# Side-chain requirements of a minibinder directed at DsrE

## The target and its site

The target is the bacterial sulfur reduction protein DsrE, represented here by a sequence that may cover a single domain. Its site is largely helical and places exposed aliphatic side chains beside several glutamates.

Target sequence: MNESTAICRRILVLARNEPEEAMRVAAGLTIIGHELELVFMHRPLTEDEAESEHAELLELCEIVPKTTVEGMREHFTLLDSQALAALISESERVISL

Starting minibinder, 93 residues: SRRLRALLNEIIAVYQKMKQLMREGDALKASEAQFQSVEDDFQELLRKINRLIANGTERERKLAALIRGQARELLRDHRRAVREVREEARRNN

The predicted pose of the binder on its target:
């Protein structure tokens, strides 16, 4: 039996209603050492959101978002419901924003 | 920007130093010098960020301000952790 070691926390951030806050939270969790997935949901980002300093912070943290929004498929990997469910089941913690 | 990425990597490094200090089972025996070393690292990092805010492009200033917010939050967490270690040490004596 493996003794418990420091568990790499795999955290999923779902950006539903507050995508800029979700981006900020994902960046902060990455900085403190968690493994992050970020999924944009509900609607496409506005131009202001997509070009925001929060989005640039994601790039600096090397976070590559995914999406369930069809209209964003040209910018981010599109997840269908099965792929999203798998990602949720693989995550130690899910944060919805 | 390479300067902004370097600052971000420095924040991560200082935070990892803080976590190492608090994790190794020696936290209750950590000296004031060790706590101050991490404090000093954060303060120097904040000075570097403030210089970029003063001297950077408009885009650099906006992003550096966000990075400064993250660094300030981590420094606040460090100070809280040091207080908790000192309180635990007092209870164990």
């Amino acid at each position: 039996m493996n003794e418990s070691t420091a568990i790499c926390r795999r955290i999923l951030v779902l950006a539903r209603n507050e995508p800029e806050e979700a981006m900020r939270v994902a960046a902060g969790l990455t900085i403190i050492g968690h493994e992050l997935e970020l999924v944009f949901m509900h609607r496409p980002l506005t131009e202001d959101e997509a070009e925001s300093e929060h989005a640039e912070l994601l790039e600096l943290c090397e976070i590559v978002p995914k999406t369930t929004v069809e209209g964003m498929r040209e910018h981010f990997t599109l997840l269908d419901s099965q792929a999203l469910a798998a990602l949720i089941s693989e995550s130690e913690r899910v944060i919805s924003l | 920007s390479r300067r902004l990425r370097a600052l971000l990597n420095e924040i991560i490094a200082v935070y990892q130093k803080m976590k190492q200090l608090m994790r190794e089972g020696d936290a209750l025996k950590a000296s004031e010098a060790q706590f101050q070393s991490v404090e000093d690292d954060f303060q120097e990092l904040l000075r570097k960020i403030n210089r970029l805010i003063a001297n950077g492009t408009e885009r650099e200033r906006k992003l550096a301000a966000l990075i400064r917010g993250q660094a300030r939050e981590l420094l606040r967490d460090h100070r809280r952790a040091v207080r908790e270690v000192r309180e635990e040490a007092r209870r164990n004596n």

All complexes described here are models, and the binding outcomes drawn from them are predictions rather than measurements.

The starting binder meets DsrE through helices 1 and 3. On helix 1, Leu4, Leu8, Ile12 and Tyr15 cover the target's Leu60, Ile31 and Ile32, while Arg5 pairs with target Glu62. Helix 3 sets Arg59, Leu63 and Leu66 along the target segment from Glu51 to Leu60, and brings Gln70 against target Ile31. Each step makes one edit to the reference, meaning the best design so far, and only an edit that improves on it is carried forward.

## The nonpolar face of helix 1

Should I11L be adopted, the target is predicted to be held more tightly. Binder Ile11 only grazes target Ile31, whereas leucine settles against it. Moving the branch point one carbon farther from the backbone probably brings more nonpolar surface within reach, and leucine also suits a helix well. Although binder Leu4 loses its contact with target Leu60, the edit is kept and this variant becomes the reference.

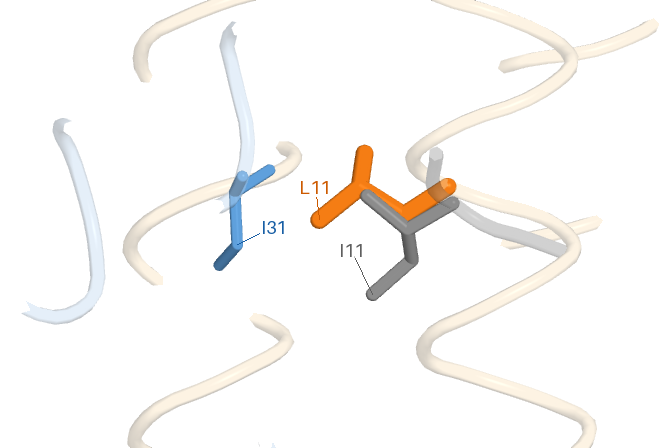
The I11L edit beside target Ile31, with the old side chain in gray, the new one in orange and the target in blue. Only one of the repeated predictions is pictured each time, with dashes for its possible hydrogen bonds; a bond that most other predictions lack is treated as absent in the text.

Given K19I, the variant is expected to roughly equal the reference in binding the target. Binder Lys19, farther along helix 1, rests against target Ile7, while isoleucine finds no lasting partner. The lysine contact therefore appears to contribute little, and the reference is unchanged.

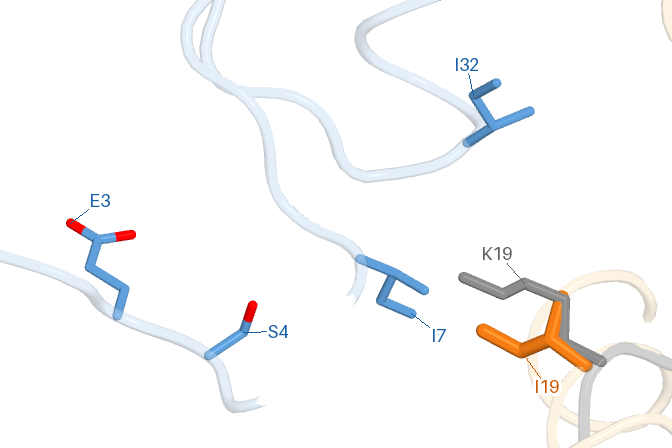
The K19I edit with target Glu3, Ser4, Ile7 and Ile32.

The L8M variant should, by prediction, bind the target less tightly than the reference. Binder Leu8 lies among target Ile31, Leu60 and Cys61, bridging two separate stretches of the target chain. With methionine the complex cannot be modeled reliably, so the new contacts are unknown. Leucine's branched shape plausibly fills this junction better than a flexible, unbranched chain, and it is retained.

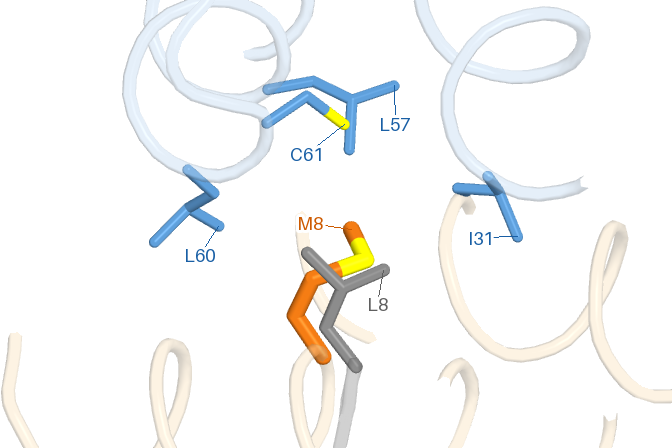
The L8M edit with target Ile31, Leu57, Leu60 and Cys61.

Should Y15M be adopted, the computed hold on the target becomes far weaker. Binder Tyr15 on helix 1 lies against target Ile32, and the methionine variant yields no dependable arrangement of the two chains. An aromatic ring offers a broad, rigid surface to an aliphatic partner, which methionine presumably cannot reproduce. Tyrosine stays.

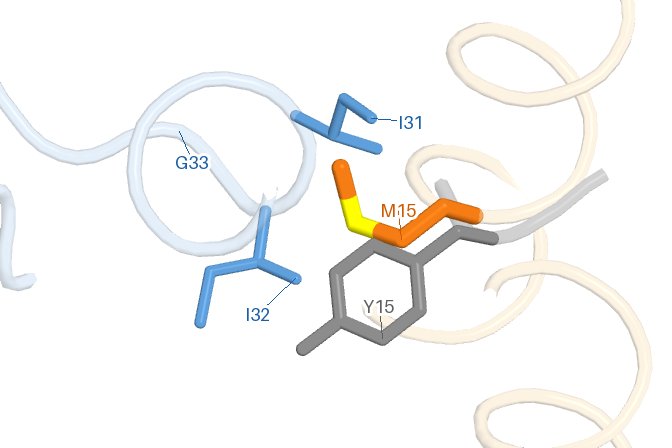
The Y15M edit with target Ile31, Ile32 and Gly33.

## The contact face of helix 3

Given L66M, the variant is expected to fall short of the reference in binding the target. Binder Leu66 touches target Glu53, His54 and Leu57. Methionine keeps the first two but loses Leu57, while binder Leu63 gains contact with target Glu53. Giving up a leucine partner probably costs more hydrophobic burial than a glutamate can return, and the edit is dropped.

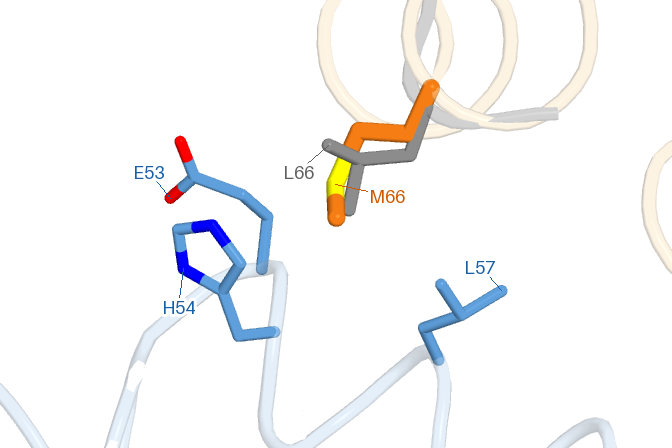
The L66M edit with target Glu53, His54 and Leu57.

The K62H variant is predicted to bind the target much less tightly than the reference. Binder Lys62 lies alongside target Glu53, where its positive charge may complement the acidic surface even without a defined salt bridge. Histidine is shorter and mostly uncharged at neutral pH. Either difference could matter, but the variant's placement is too uncertain to tell, and lysine remains.

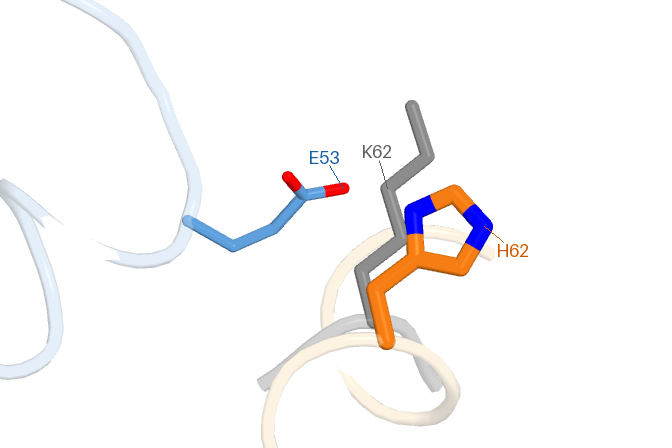
The K62H edit beside target Glu53.

Should L74K be adopted, the target is expected to be held more weakly. Binder Leu74 makes only glancing contact with target Ile32. Lysine lies more fully against that residue, and binder Gln70 gains contact with target Ile31, so the contacts alone do not explain the loss. One possibility is the cost of bringing a charged group next to a nonpolar patch. The reference keeps leucine.

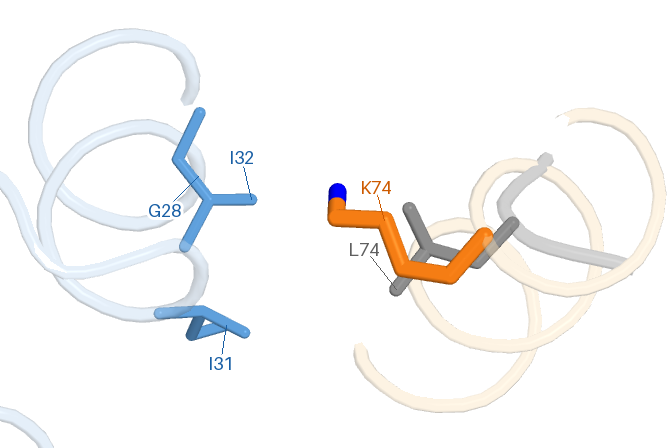
The L74K edit with target Gly28, Ile31 and Ile32.

## Around target Leu60

Given R5Y, the variant is predicted to trail the reference in binding the target. Binder Arg5 on helix 1 leans on target Leu60, donates a hydrogen bond to its backbone and forms a salt bridge with target Glu62. The tyrosine variant gives no trustworthy model of the complex. A neutral phenol cannot replace the charge pairing, which is a likely source of the decline, and arginine is kept.

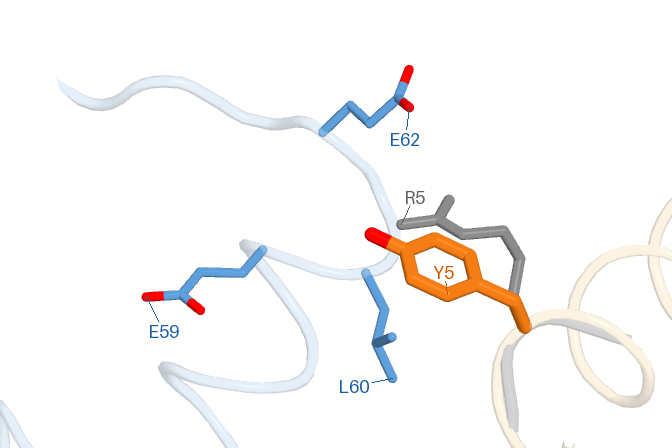
The R5Y edit with target Glu59, Leu60 and Glu62.

The L63V variant should, according to the models, bind the target far more tightly than the reference. Binder Leu63 on helix 3 reaches target Glu56, Leu57 and Leu60. The smaller valine touches target Glu53 and Glu56, and binder Leu4 regains its contact with target Leu60. Losing two leucine partners would ordinarily look unfavorable, but a shorter side chain may let the binder's helices seat better as a whole. The reference now carries I11L/L63V.

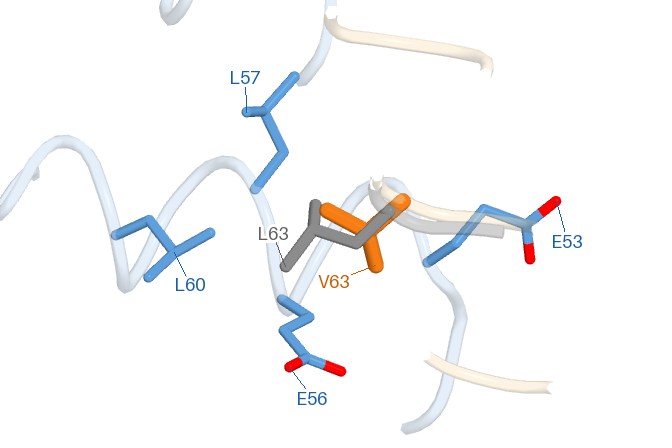
The L63V edit with target Glu53, Glu56, Leu57 and Leu60.

## The two ends of helix 3

Should N92H be adopted, the target is predicted to be held about equally tightly. Position 92 lies at the binder's C-terminal end, where neither asparagine nor histidine engages the target consistently. An unchanged outcome fits that location, and the edit is not carried forward.

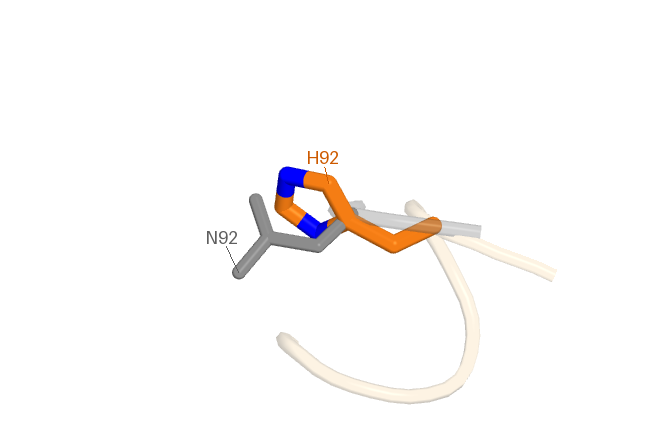
The N92H edit, with no target residue near enough to be drawn.

Given R59Y, the variant is expected to fall far short of the reference in binding the target. Binder Arg59 donates hydrogen bonds to the backbone of target Glu51 and Ser52, and lies against target Glu56 in a salt bridge. Tyrosine still touches that glutamate but makes none of the polar interactions. The value of this position thus seems to lie in the charge and hydrogen bonding of the guanidinium group, and arginine stays.

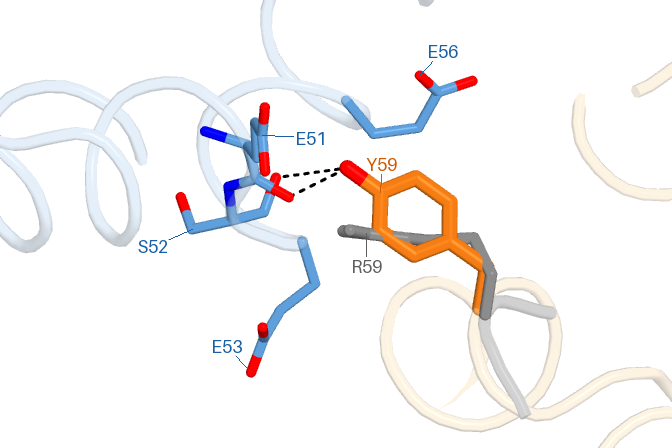
The R59Y edit with target Glu51, Ser52, Glu53 and Glu56.

## Helix 1 and the target's N-terminus

The Q16R variant should, as modeled, bind the target about as well as the reference. Neither glutamine nor arginine at binder position 16 keeps a persistent contact with the target. Added length and charge apparently achieve little without a partner, so the reference stands.

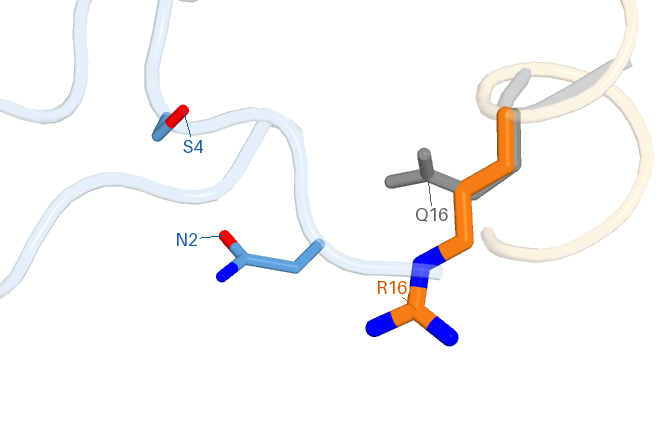
The Q16R edit with target Asn2 and Ser4.

Should R23Y be adopted, the target is expected to be held more tightly. Binder Arg23 merely brushes target Glu3, whereas tyrosine rests against Thr5 and Ala6 in the target's N-terminal loop. The ring probably gives these small, methyl-bearing residues a flat surface to lie on, extending the interface along helix 1. The edit is kept, making I11L/L63V/R23Y the reference.

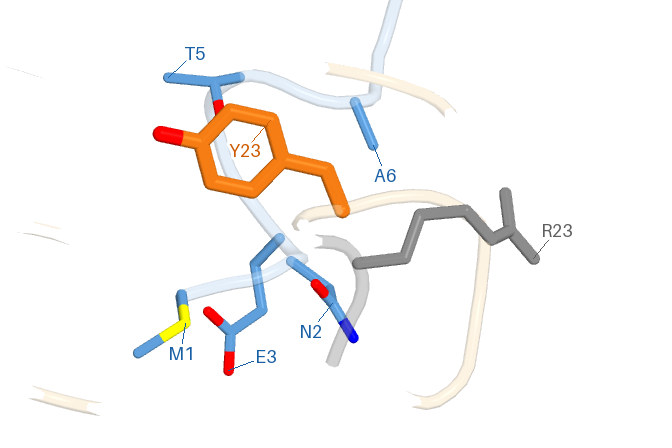
The R23Y edit with target Met1, Asn2, Glu3, Thr5 and Ala6.

## The middle of the interface

Given V63M, the variant is predicted to fall well below the reference in binding the target, a large loss. Methionine preserves the contacts of binder Val63 with target Glu53 and Glu56 and adds target Leu57, but binder Leu4 again parts from target Leu60. Leucine and methionine at position 63 both reach farther than valine and both fare much worse, which supports the inference that bulk here disturbs seating elsewhere. Valine is retained.

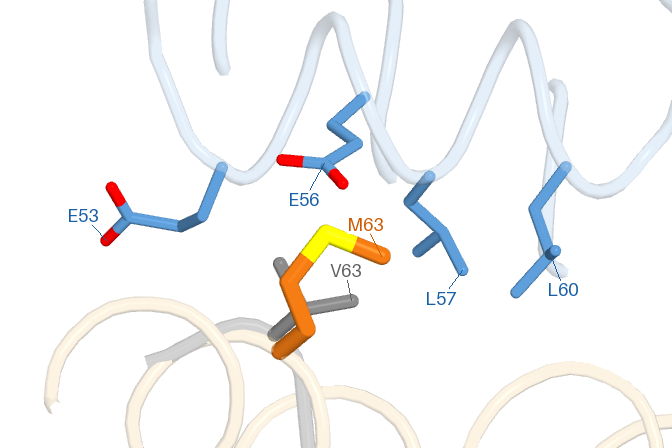
The V63M edit with target Glu53, Glu56, Leu57 and Leu60.

The I12L variant should, by computation, bind the target less tightly than the reference. Both isomers at this helix 1 position touch target Ile31, but with leucine the contact between binder Leu4 and target Leu60 disappears. The altered shape may shift the helix slightly, although I11L loses the same contact and still improves, so this is at most a partial explanation. The same exchange can have opposite effects at adjacent positions, and binder Ile12 stays.

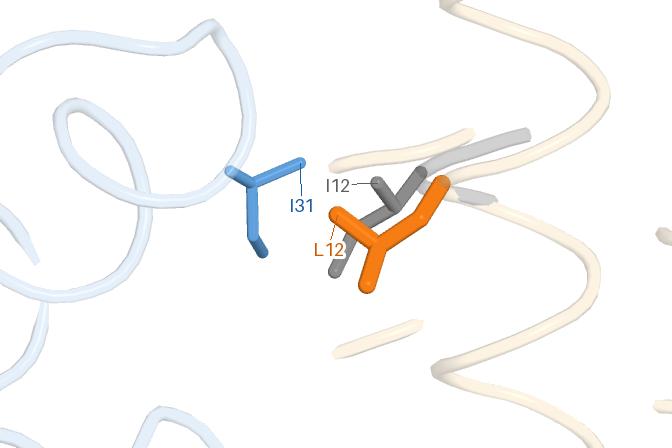
The I12L edit beside target Ile31.

## Charged positions on helix 3

Should E84R be adopted, the predicted hold on the target stays about the same. Binder position 84 lies beyond the contacting stretch of helix 3, and neither glutamate nor arginine has a regular partner on the target. Even a charge reversal seems to go unnoticed here, and the reference is unchanged.

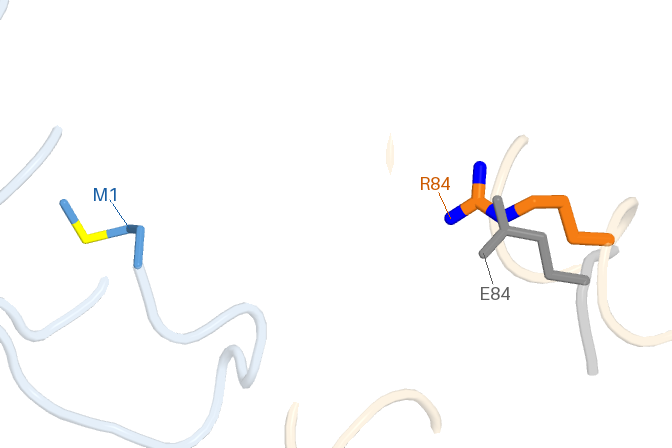
The E84R edit with target Met1.

Given K62I, the variant is expected to lag far behind the reference in binding the target. Isoleucine touches target Glu53 as lysine does, while the distant binder Tyr23 loses contact with target Ala6. Histidine and isoleucine differ greatly, yet both are heavily penalized at this position. Their shared lack of a long, positively charged side chain beside the target's glutamates is the simplest inference, and lysine is kept.

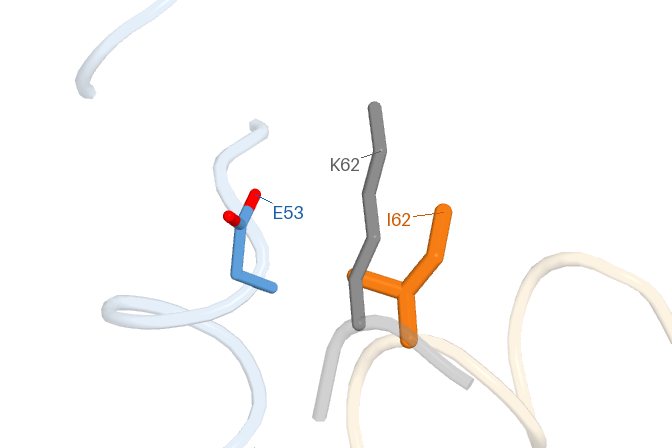
The K62I edit beside target Glu53.

## Between target Ile31 and Leu60

The L8A variant is predicted to bind the target far less tightly than the reference. Alanine maintains none of the contacts that binder Leu8 makes with target Ile31, Leu60 and Cys61, and probably leaves a gap between them. Together with the methionine step, this suggests that the position depends on both the volume and the shape of leucine. The edit is not adopted.

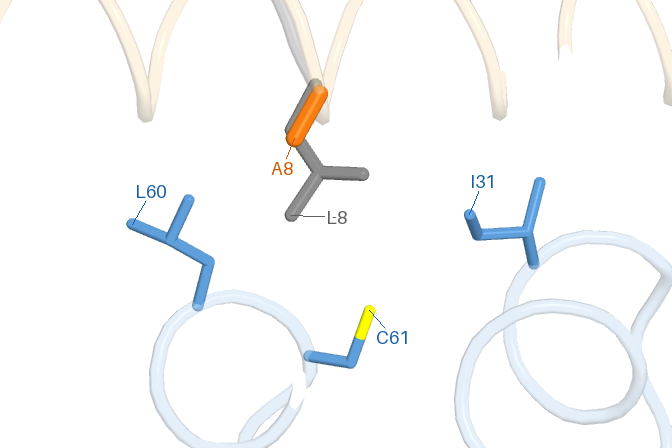
The L8A edit with target Ile31, Leu60 and Cys61.

## The interface as a whole

The best design of the series is I11L/L63V/R23Y. It is predicted to bind far better than the starting design, and its interface is modeled with confidence.

Final sequence: SRRLRALLNELIAVYQKMKQLMYEGDALKASEAQFQSVEDDFQELLRKINRLIANGTERERKVAALIRGQARELLRDHRRAVREVREEARRNN

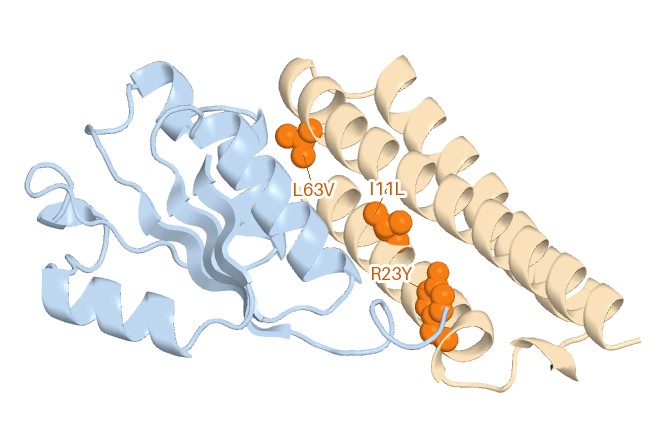
The final complex, with the target in pale blue, the binder in pale orange and the side chains changed by I11L/L63V/R23Y as orange spheres.

The predictions favor a binder whose first helix covers the target's nonpolar patch with closely fitted side chains. That means leucine at position 8 between target Ile31, Leu60 and Cys61, leucine at 11 and isoleucine at 12 against target Ile31, and tyrosine at 15 against target Ile32. A further tyrosine at 23 extends this face to target Thr5 and Ala6. On helix 3, the models prefer a compact valine at 63 and a leucine at 66 that reaches target Leu57.

Beside this patch, the predictions favor long, positively charged side chains, with binder Arg5, Arg59 and Lys62 facing target Glu62, Glu56 and Glu53, respectively. They argue against neutral replacements for those three, a longer side chain at 63, alanine at 8, leucine at 12, lysine at 74, and methionine at 8, 15 or 66. The edits tried at 16, 19, 84 and 92 make little predicted difference. Overall, the modeled site appears to reward matched shape and complementary charge more than additional contact for its own sake.